Q: What chemical problem does this site on the DUF1425 domain-containing protein from Bacteroidota pose for a nanobody?

A: Its strands and loops mix nonpolar side chains with amides and charges of both signs. A binder has to cover the greasy parts without stranding polar groups away from water. All structures and outcomes here are computed predictions, and none has been measured.

Q: The target sequence is: MKTIKKIAIIGVVVLMTSCSTTANFPISEVTPAADITASYEKQGASDYLVTITANNLADSERLNPPKKYYIIWAVSSAGDIKNVGRFDQENARISTYQASFPFKPTEIFITAEDKDDLRKPIGVEISRTKI

The starting nanobody is: QVQLQESGGGLVQPGGSLRLSCAASGFAFSVALMSWVRQAPGEGREWVSGINGSGGITDYADSVKGRFTIARDNVKNTLYLLMDSLKSDDTAVYYCAKSYYFDSRRALEYINSWGQGTQVTVSS

Backbone model:
């Protein structure tokens, strides 16, 4: 009797887990100390919250050659590559990115660039992951 | 369902000021990039300003830089446009818009939801 009640309570808690997908970016030869992850989570009927966290990502100006920006690129299911912005720097060790997309990205990649308004990537690729 | 409702438009004299508001619901406002877009009579839509989820990154069209200020209140889920030193050229319908990226040249391509618009008229 009491064991069935405990199982029912535990079962309710398990069923409340969120549905999100996380991917690890491969270690970059350009920024080998960086540990970068991406995740997405469906929110409502049409929105996808995309989160990227980079730990120990060196300032782009410390690259060889130095660059001004890290640019984040999202790939749609149709194969369109879109500039979706830059990291926010929370502190010297952590860079974060978060945005709400009207599509599920299939792939995210990061380049180091001298301009932040590029239509296509032209600088060195830091890393790339499917999600 | 994403809902964006603008308010605060009206008739104002040249040199005057207005504050536009946009009440947002149906999505995670605090992580969404938001924009203001305007459309003058007989013209195409012109991106005016954008702000990221935290409010830490803003950008403005050259035509309004120094006169307009974009702001957001993530507690009230409200986007603002503070317009100072208004000119007759600022006469337009102003739209609140949800986006996932902005730059002044291609911001319209990144807009996925629109409000109904509010009319701003700067008297001649």
């Amino acid at each position: 009797m009491k064991t069935i009640k405990k199982i029912a309570i535990i079962g309710v808690v398990v069923l409340m887990t969120s549905c999100s997908t996380t991917a690890n970016f491969p270690i970059s030869e350009v920024t080998p100390a960086a540990d970068i992850t991406a995740s997405y989570e469906k929110q409502g009927a049409s929105d996808y919250l995309v989160t990227i966290t980079a730990n120990n990502l060196a300032d782009s100006e410390r690259l060889n050659p130095p660059k001004k920006y890290y640019i984040i690129w999202a790939v749609s299911s149709a194969g369109d590559i879109k500039n979706v912005g830059r990291f926010d720097q929370e502190n010297a060790r952590i860079s974060t990115y978060q945005a709400s997309f009207p599509f599920k990205p299939t792939e995210i990649f990061i380049t180091a660039e001298d301009k932040d308004d590029l239509r296509k990537p032209i600088g060195v690729e830091i890393s790339r992951t499917k999600i | 369902q994403v809902q964006l409702q603008e308010s605060g438009g009206g008739l104002v004299q040249p040199g005057g000021s207005l504050r536009l508001s946009c009440a947002a619901s149906g999505f995670a406002f605090s992580v969404a990039l938001m924009s203001w877009v305007r459309q003058a009579p007989g013209e195409g839509r012109e991106w005016v300003s954008g702000i990221n989820g935290s409010g830490g990154i803003t950008d403005y069209a050259d035509s309004v830089k120094g006169r307009f200020t974009i702001a957001r209140d993530n507690v009230k889920n409200t986007l603002y446009l503070l317009m100072d030193s208004l000119k007759s050229d600022d006469t337009a319908v102003y739209y609140c818009a949800k986006s996932y990226y902005f730059d002044s040249r291609r911001a319209l391509e990144y807009i996925n939801s629109w409000g109904q618009g509010t009319q701003v008229t700067v008297s001649s």

Numbering runs sequentially along each chain, with no antibody scheme, and the parent is the best design so far. In the binder's CDR3, Tyr100 rests against target Lys82, Val84, Phe101, Pro102 and Phe103. Does Tyr100Leu leave binding better or worse?

A: Worse, by prediction, so Tyr100 stays. The mutant has no reliable placement on the target. Leucine probably cannot cover this largely nonpolar patch as a broad aromatic ring does.

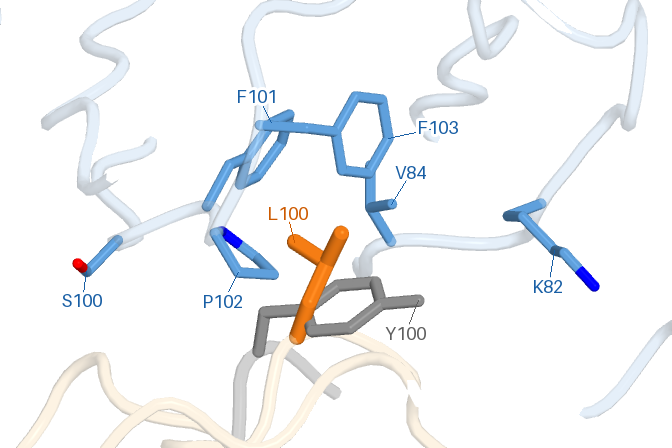
Tyr100Leu is shown with the old side chain gray, the new one orange, and target Lys82, Val84 and Ser100 through Phe103 blue. Dashes in these pictures mark polar contacts in a single prediction; the text goes by what most predictions agree on, which may be fewer bonds.

Q: Binder Lys98, also in CDR3, forms a salt bridge with target Asp47. Should I expect Lys98Tyr to boost binding?

A: No, expect a decline, and the parent stands. The bound arrangement becomes uncertain, plausibly because neutral tyrosine cannot supply the charge that pairs with Asp47.

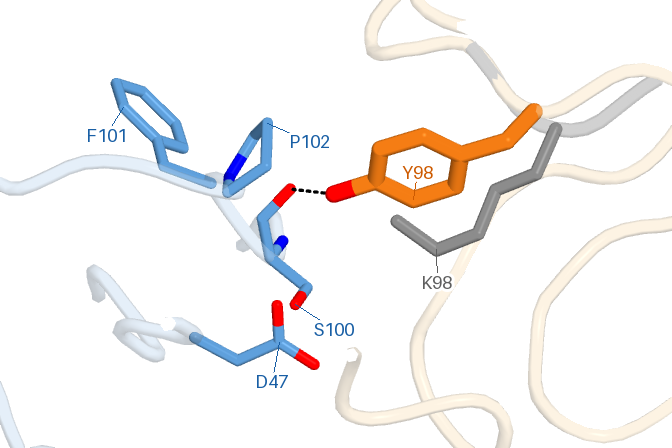
Lys98Tyr is shown with target Asp47, Ser100, Phe101 and Pro102.

Q: In CDR1, binder Val31 touches target Leu49 and Gln98. Does Val31Thr favour or disfavour binding?

A: It strongly favours predicted binding, and this mutant becomes the parent. Thr31 keeps the Leu49 contact and hydrogen-bonds to target Gln43. Elsewhere, binder Leu33 meets target Ala99, binder Ile57 meets target Asp88, and binder Arg106 hydrogen-bonds to the backbone of target Leu118. Threonine resembles valine in shape, so its hydroxyl likely adds a polar partner without crowding.

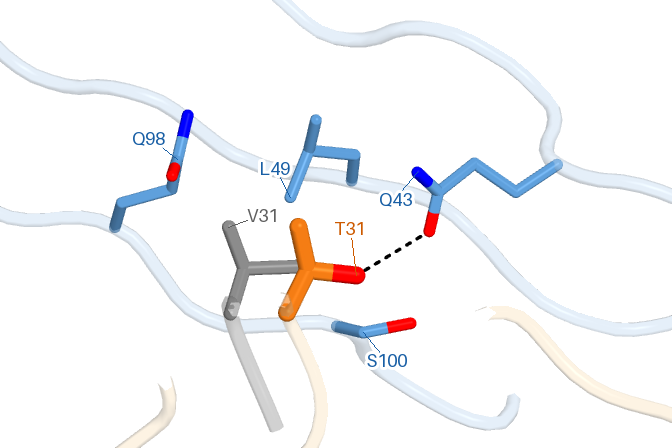
Val31Thr appears beside target Gln43, Leu49, Gln98 and Ser100.

Q: With that threonine engaging target Gln43 and Leu49, is Thr31Ile better or worse than the parent?

A: Far worse in the prediction, so Thr31 is kept. No dependable complex emerges. Isoleucine, like valine, has no hydroxyl to offer Gln43, and its extra bulk may also fit poorly.

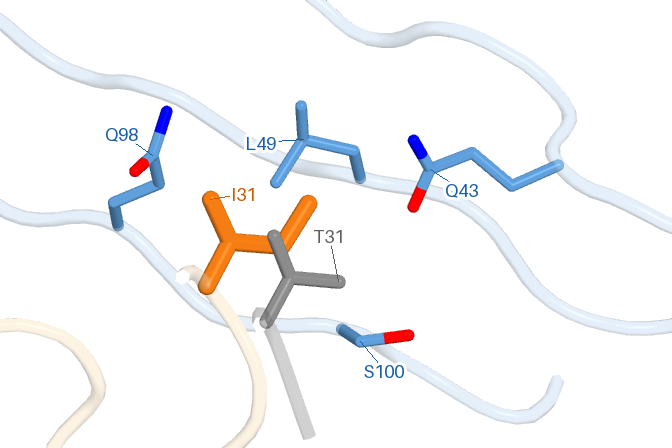
Thr31Ile appears beside target Gln43, Leu49, Gln98 and Ser100.

Q: Binder Ile57, in CDR2, lies against target Asp88. Is a boost likely from Ile57Ser?

A: No, expect essentially no change, and the parent keeps isoleucine. Serine only grazes Asp88, which suggests that the hydrocarbon contact with this acidic residue is worth little.

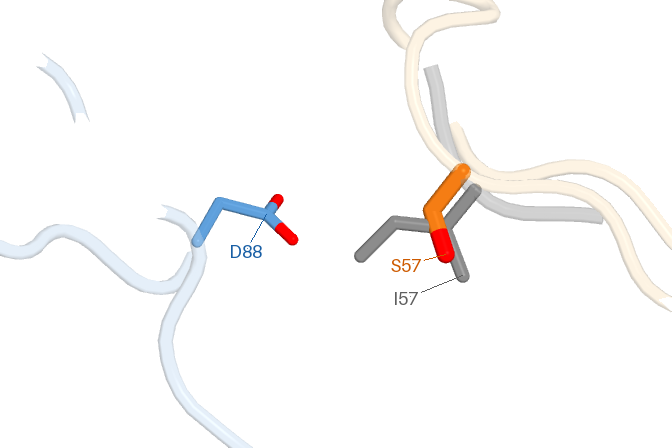
Ile57Ser is drawn with target Asp88.

Q: Back at binder Lys98, the partner of target Asp47, does Lys98His help or hinder binding?

A: It is predicted to hinder binding greatly, so lysine remains. The mutant cannot be placed with confidence. Histidine is shorter and mostly uncharged at neutral pH, so, as with tyrosine, loss of the salt bridge is the likely cause.

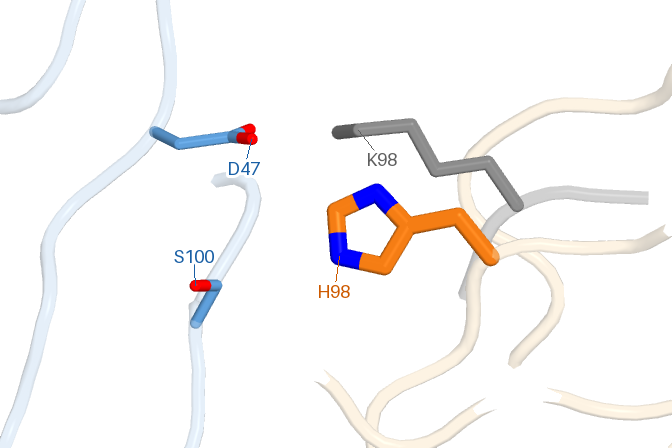
Lys98His is drawn with target Asp47 and Ser100.

Q: Binder Tyr100 still covers the patch around target Val84 and Phe103. Does Tyr100Asp bind better or worse?

A: Much worse, as modelled, and the replacement is dropped. The binding geometry is unresolved, but aspartate removes the ring and would put a charge against nonpolar surface. Together with leucine, it suggests a need for a large, flat side chain.

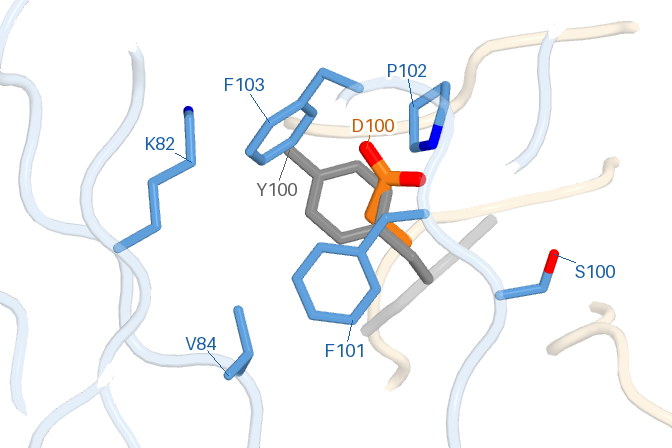
Tyr100Asp is overlaid on the parent's pose, with target Lys82, Val84 and Ser100 through Phe103.

Q: In CDR3, binder Arg106 hydrogen-bonds to the backbone of target Asp117 and Leu118 and lies against the like-charged target Arg119. Should Arg106Val strengthen binding?

A: No, a decline is predicted, so arginine stays. Valine still touches Arg119 but loses the backbone bonds. Those bonds apparently outweigh any repulsion between the arginines.

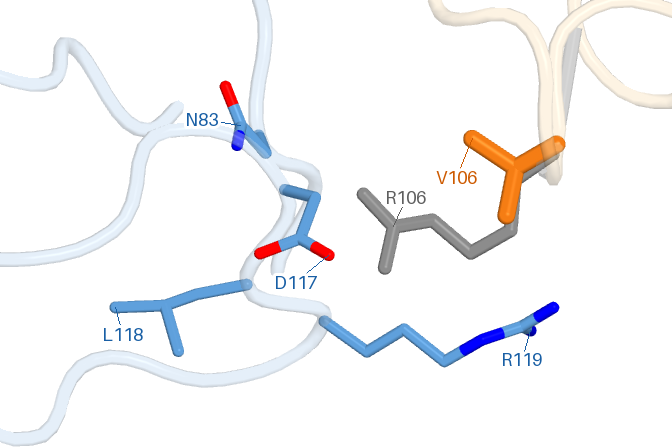
Arg106Val is shown with target Asn83, Asp117, Leu118 and Arg119.

Q: The binder's CDR3 residue Tyr101 lies along target Asn83, Val84 and Gly85. Is Tyr101Phe favourable or unfavourable?

A: Unfavourable for computed binding, and the parent is unchanged. Phenylalanine retains Val84 and Gly85 but loses Asn83, while binder Arg106 loses its bond to the backbone of target Leu118. The hydroxyl may help seat both the ring and the surrounding loop.

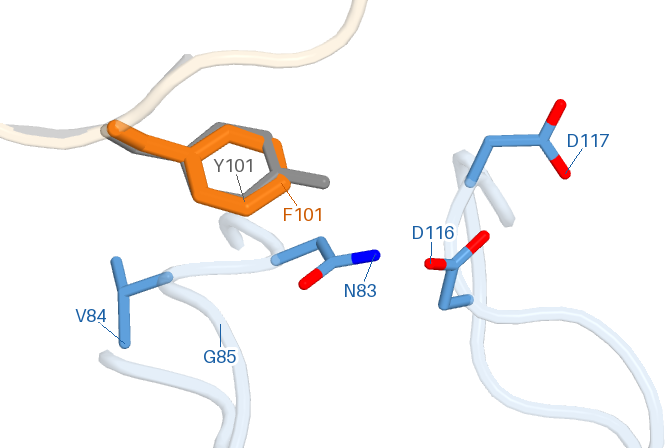
Tyr101Phe appears with target Asn83, Val84, Gly85, Asp116 and Asp117.

Q: Binder Ser99, in CDR3, only brushes target Ser100. Does Ser99Thr leave binding better or worse?

A: Far better, by prediction, and it is carried into the new parent. Thr99 also just brushes Ser100, so the contacts do not explain the gain. Its branched side chain might steady the loop.

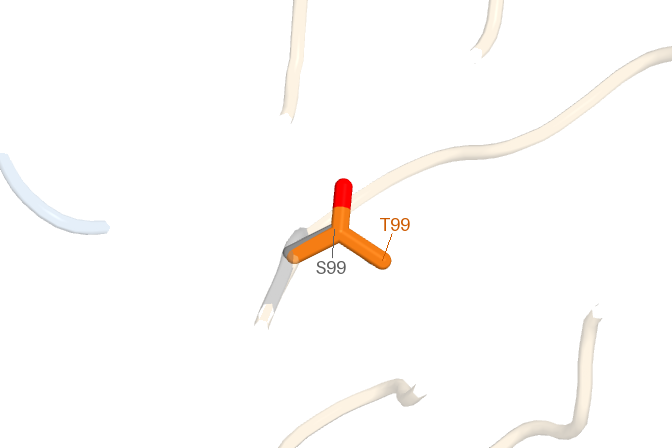
Ser99Thr is shown with no target residue close enough to draw.

Q: Binder Ile57 still leans on target Asp88. Should I expect a boost from Ile57Asn?

A: Yes, a boost is predicted, and this mutant is now the parent. Asn57 hardly reaches Asp88, leaving the cause unclear. An amide may suit these surroundings, but polarity alone seems insufficient, since serine makes little difference in the earlier parent.

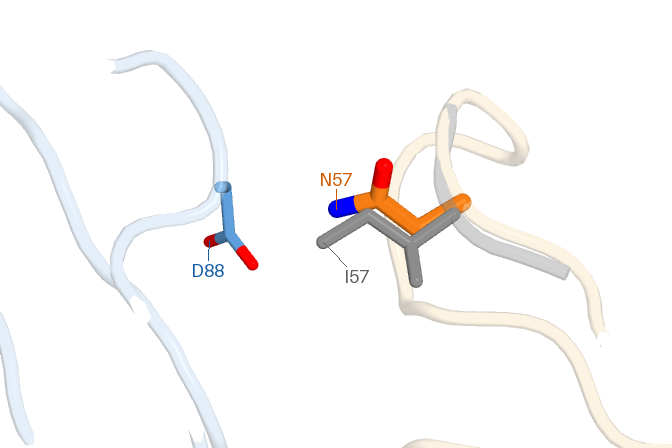
Ile57Asn is drawn with target Asp88.

Q: In CDR3, binder Tyr110 rests on target Lys82 and hydrogen-bonds to the backbone of target Asn83. Does Tyr110Pro favour or disfavour binding?

A: It heavily disfavours modelled binding, so tyrosine is retained. Proline makes no lasting target contact, although binder Tyr100 picks up contact with Lys82. Losing the ring and hydroxyl probably matters, and proline may also distort the backbone.

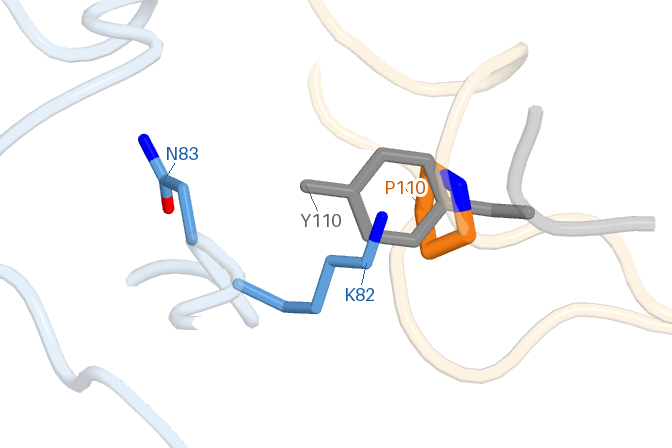
Tyr110Pro appears beside target Lys82 and Asn83.

Q: Returning to binder Tyr101, on target Asn83, Val84 and Gly85, is Tyr101Thr better or worse than the parent?

A: Predicted binding is far worse, and Tyr101 stays. Threonine scarcely reaches Asn83 and Val84. Binder Arg106 loses its bond to the backbone of target Asp117, though binder Thr31 gains a hydrogen bond to target Ser100. Given the milder decline with phenylalanine, both ring and hydroxyl seem to contribute.

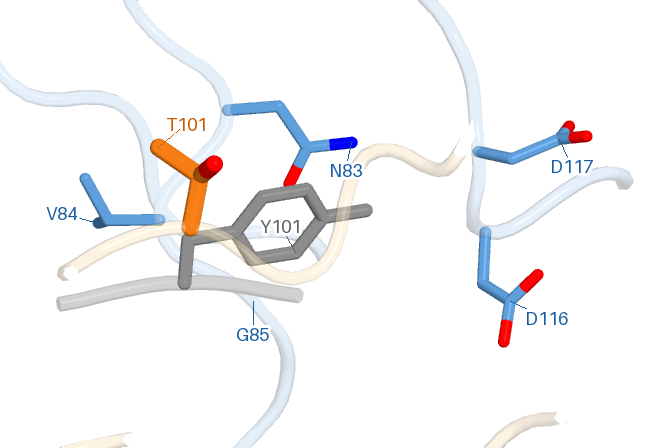
Tyr101Thr is shown with target Asn83, Val84, Gly85, Asp116 and Asp117.

Q: Binder Asp103, in CDR3, sits against another acid, target Asp117. Is Asp103His likely to improve binding?

A: No, expect about the same, so the parent stands. Histidine skims target Gly85 and Arg86. Binder Asp59 gains a salt bridge to that arginine and binder Arg106 settles against target Asp117, but binder Arg105 loses its salt bridge to Asp117. These changes may roughly cancel.

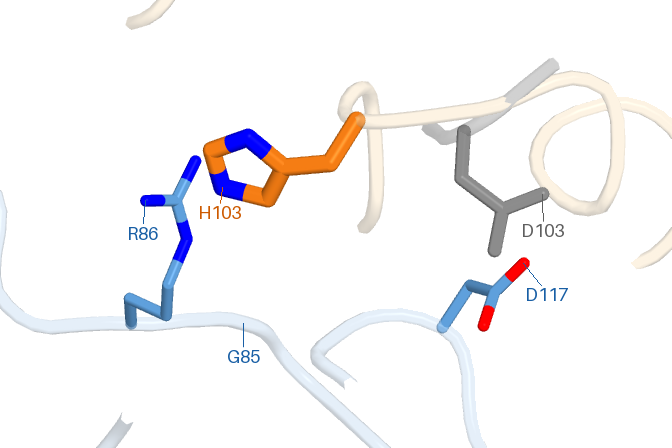
Asp103His appears with target Gly85, Arg86 and Asp117.

Q: Binder Glu109, also in CDR3, forms a salt bridge with target Arg119. Does Glu109Tyr work for or against binding?

A: Strongly against, in the prediction, so glutamate remains. The mutant has no trustworthy bound position. Tyrosine removes a negative charge that probably both holds Arg119 and eases its closeness to binder Arg106.

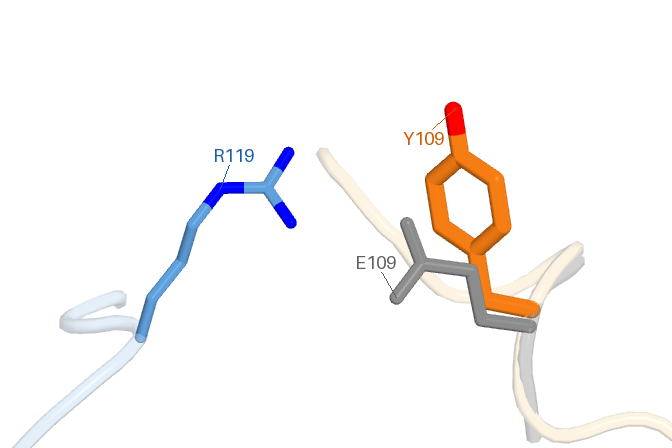
Glu109Tyr is overlaid on the parent's pose beside target Arg119.

Q: Which design comes out best overall?

A: Val31Thr+Ile57Asn+Ser99Thr, which has a confidently modelled interface and is predicted to bind far better than the start. Its sequence is: QVQLQESGGGLVQPGGSLRLSCAASGFAFSTALMSWVRQAPGEGREWVSGINGSGGNTDYADSVKGRFTIARDNVKNTLYLLMDSLKSDDTAVYYCAKTYYFDSRRALEYINSWGQGTQVTVSS

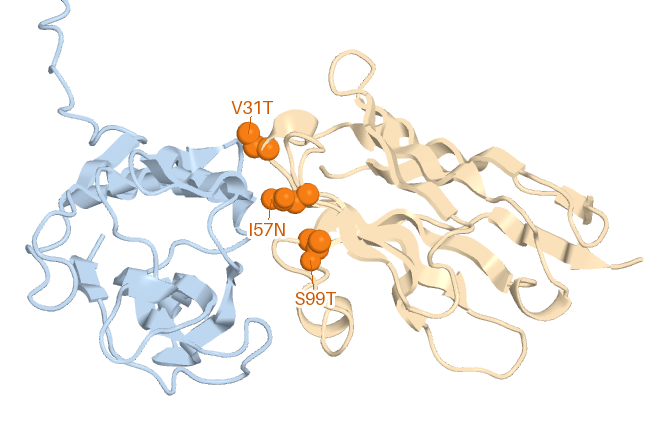
The whole final complex shows the target in pale blue and the binder in pale orange, with side chains that differ from the start as orange spheres.

Q: What does this target want from a binder?

A: The predictions favour a CDR3 that combines aromatic cover with matched charges. Tyrosine suits binder position 100 over the nonpolar patch, 101 along target Asn83 to Gly85, and 110 beside target Lys82. Binder Lys98 supplies a positive charge for target Asp47, binder Glu109 a negative one for target Arg119, and binder Arg106 hydrogen bonds for the target's loop backbone.

They also favour threonine at binder position 31, where a small hydroxyl-bearing side chain reaches target Gln43. Binder Thr99 and Asn57 are preferred despite little direct contact, while position 103 accepts aspartate or histidine. The changes to avoid are shrinking those tyrosines, removing the hydroxyl at 101, neutralising 98, 106 or 109, and putting a purely hydrocarbon side chain at 31.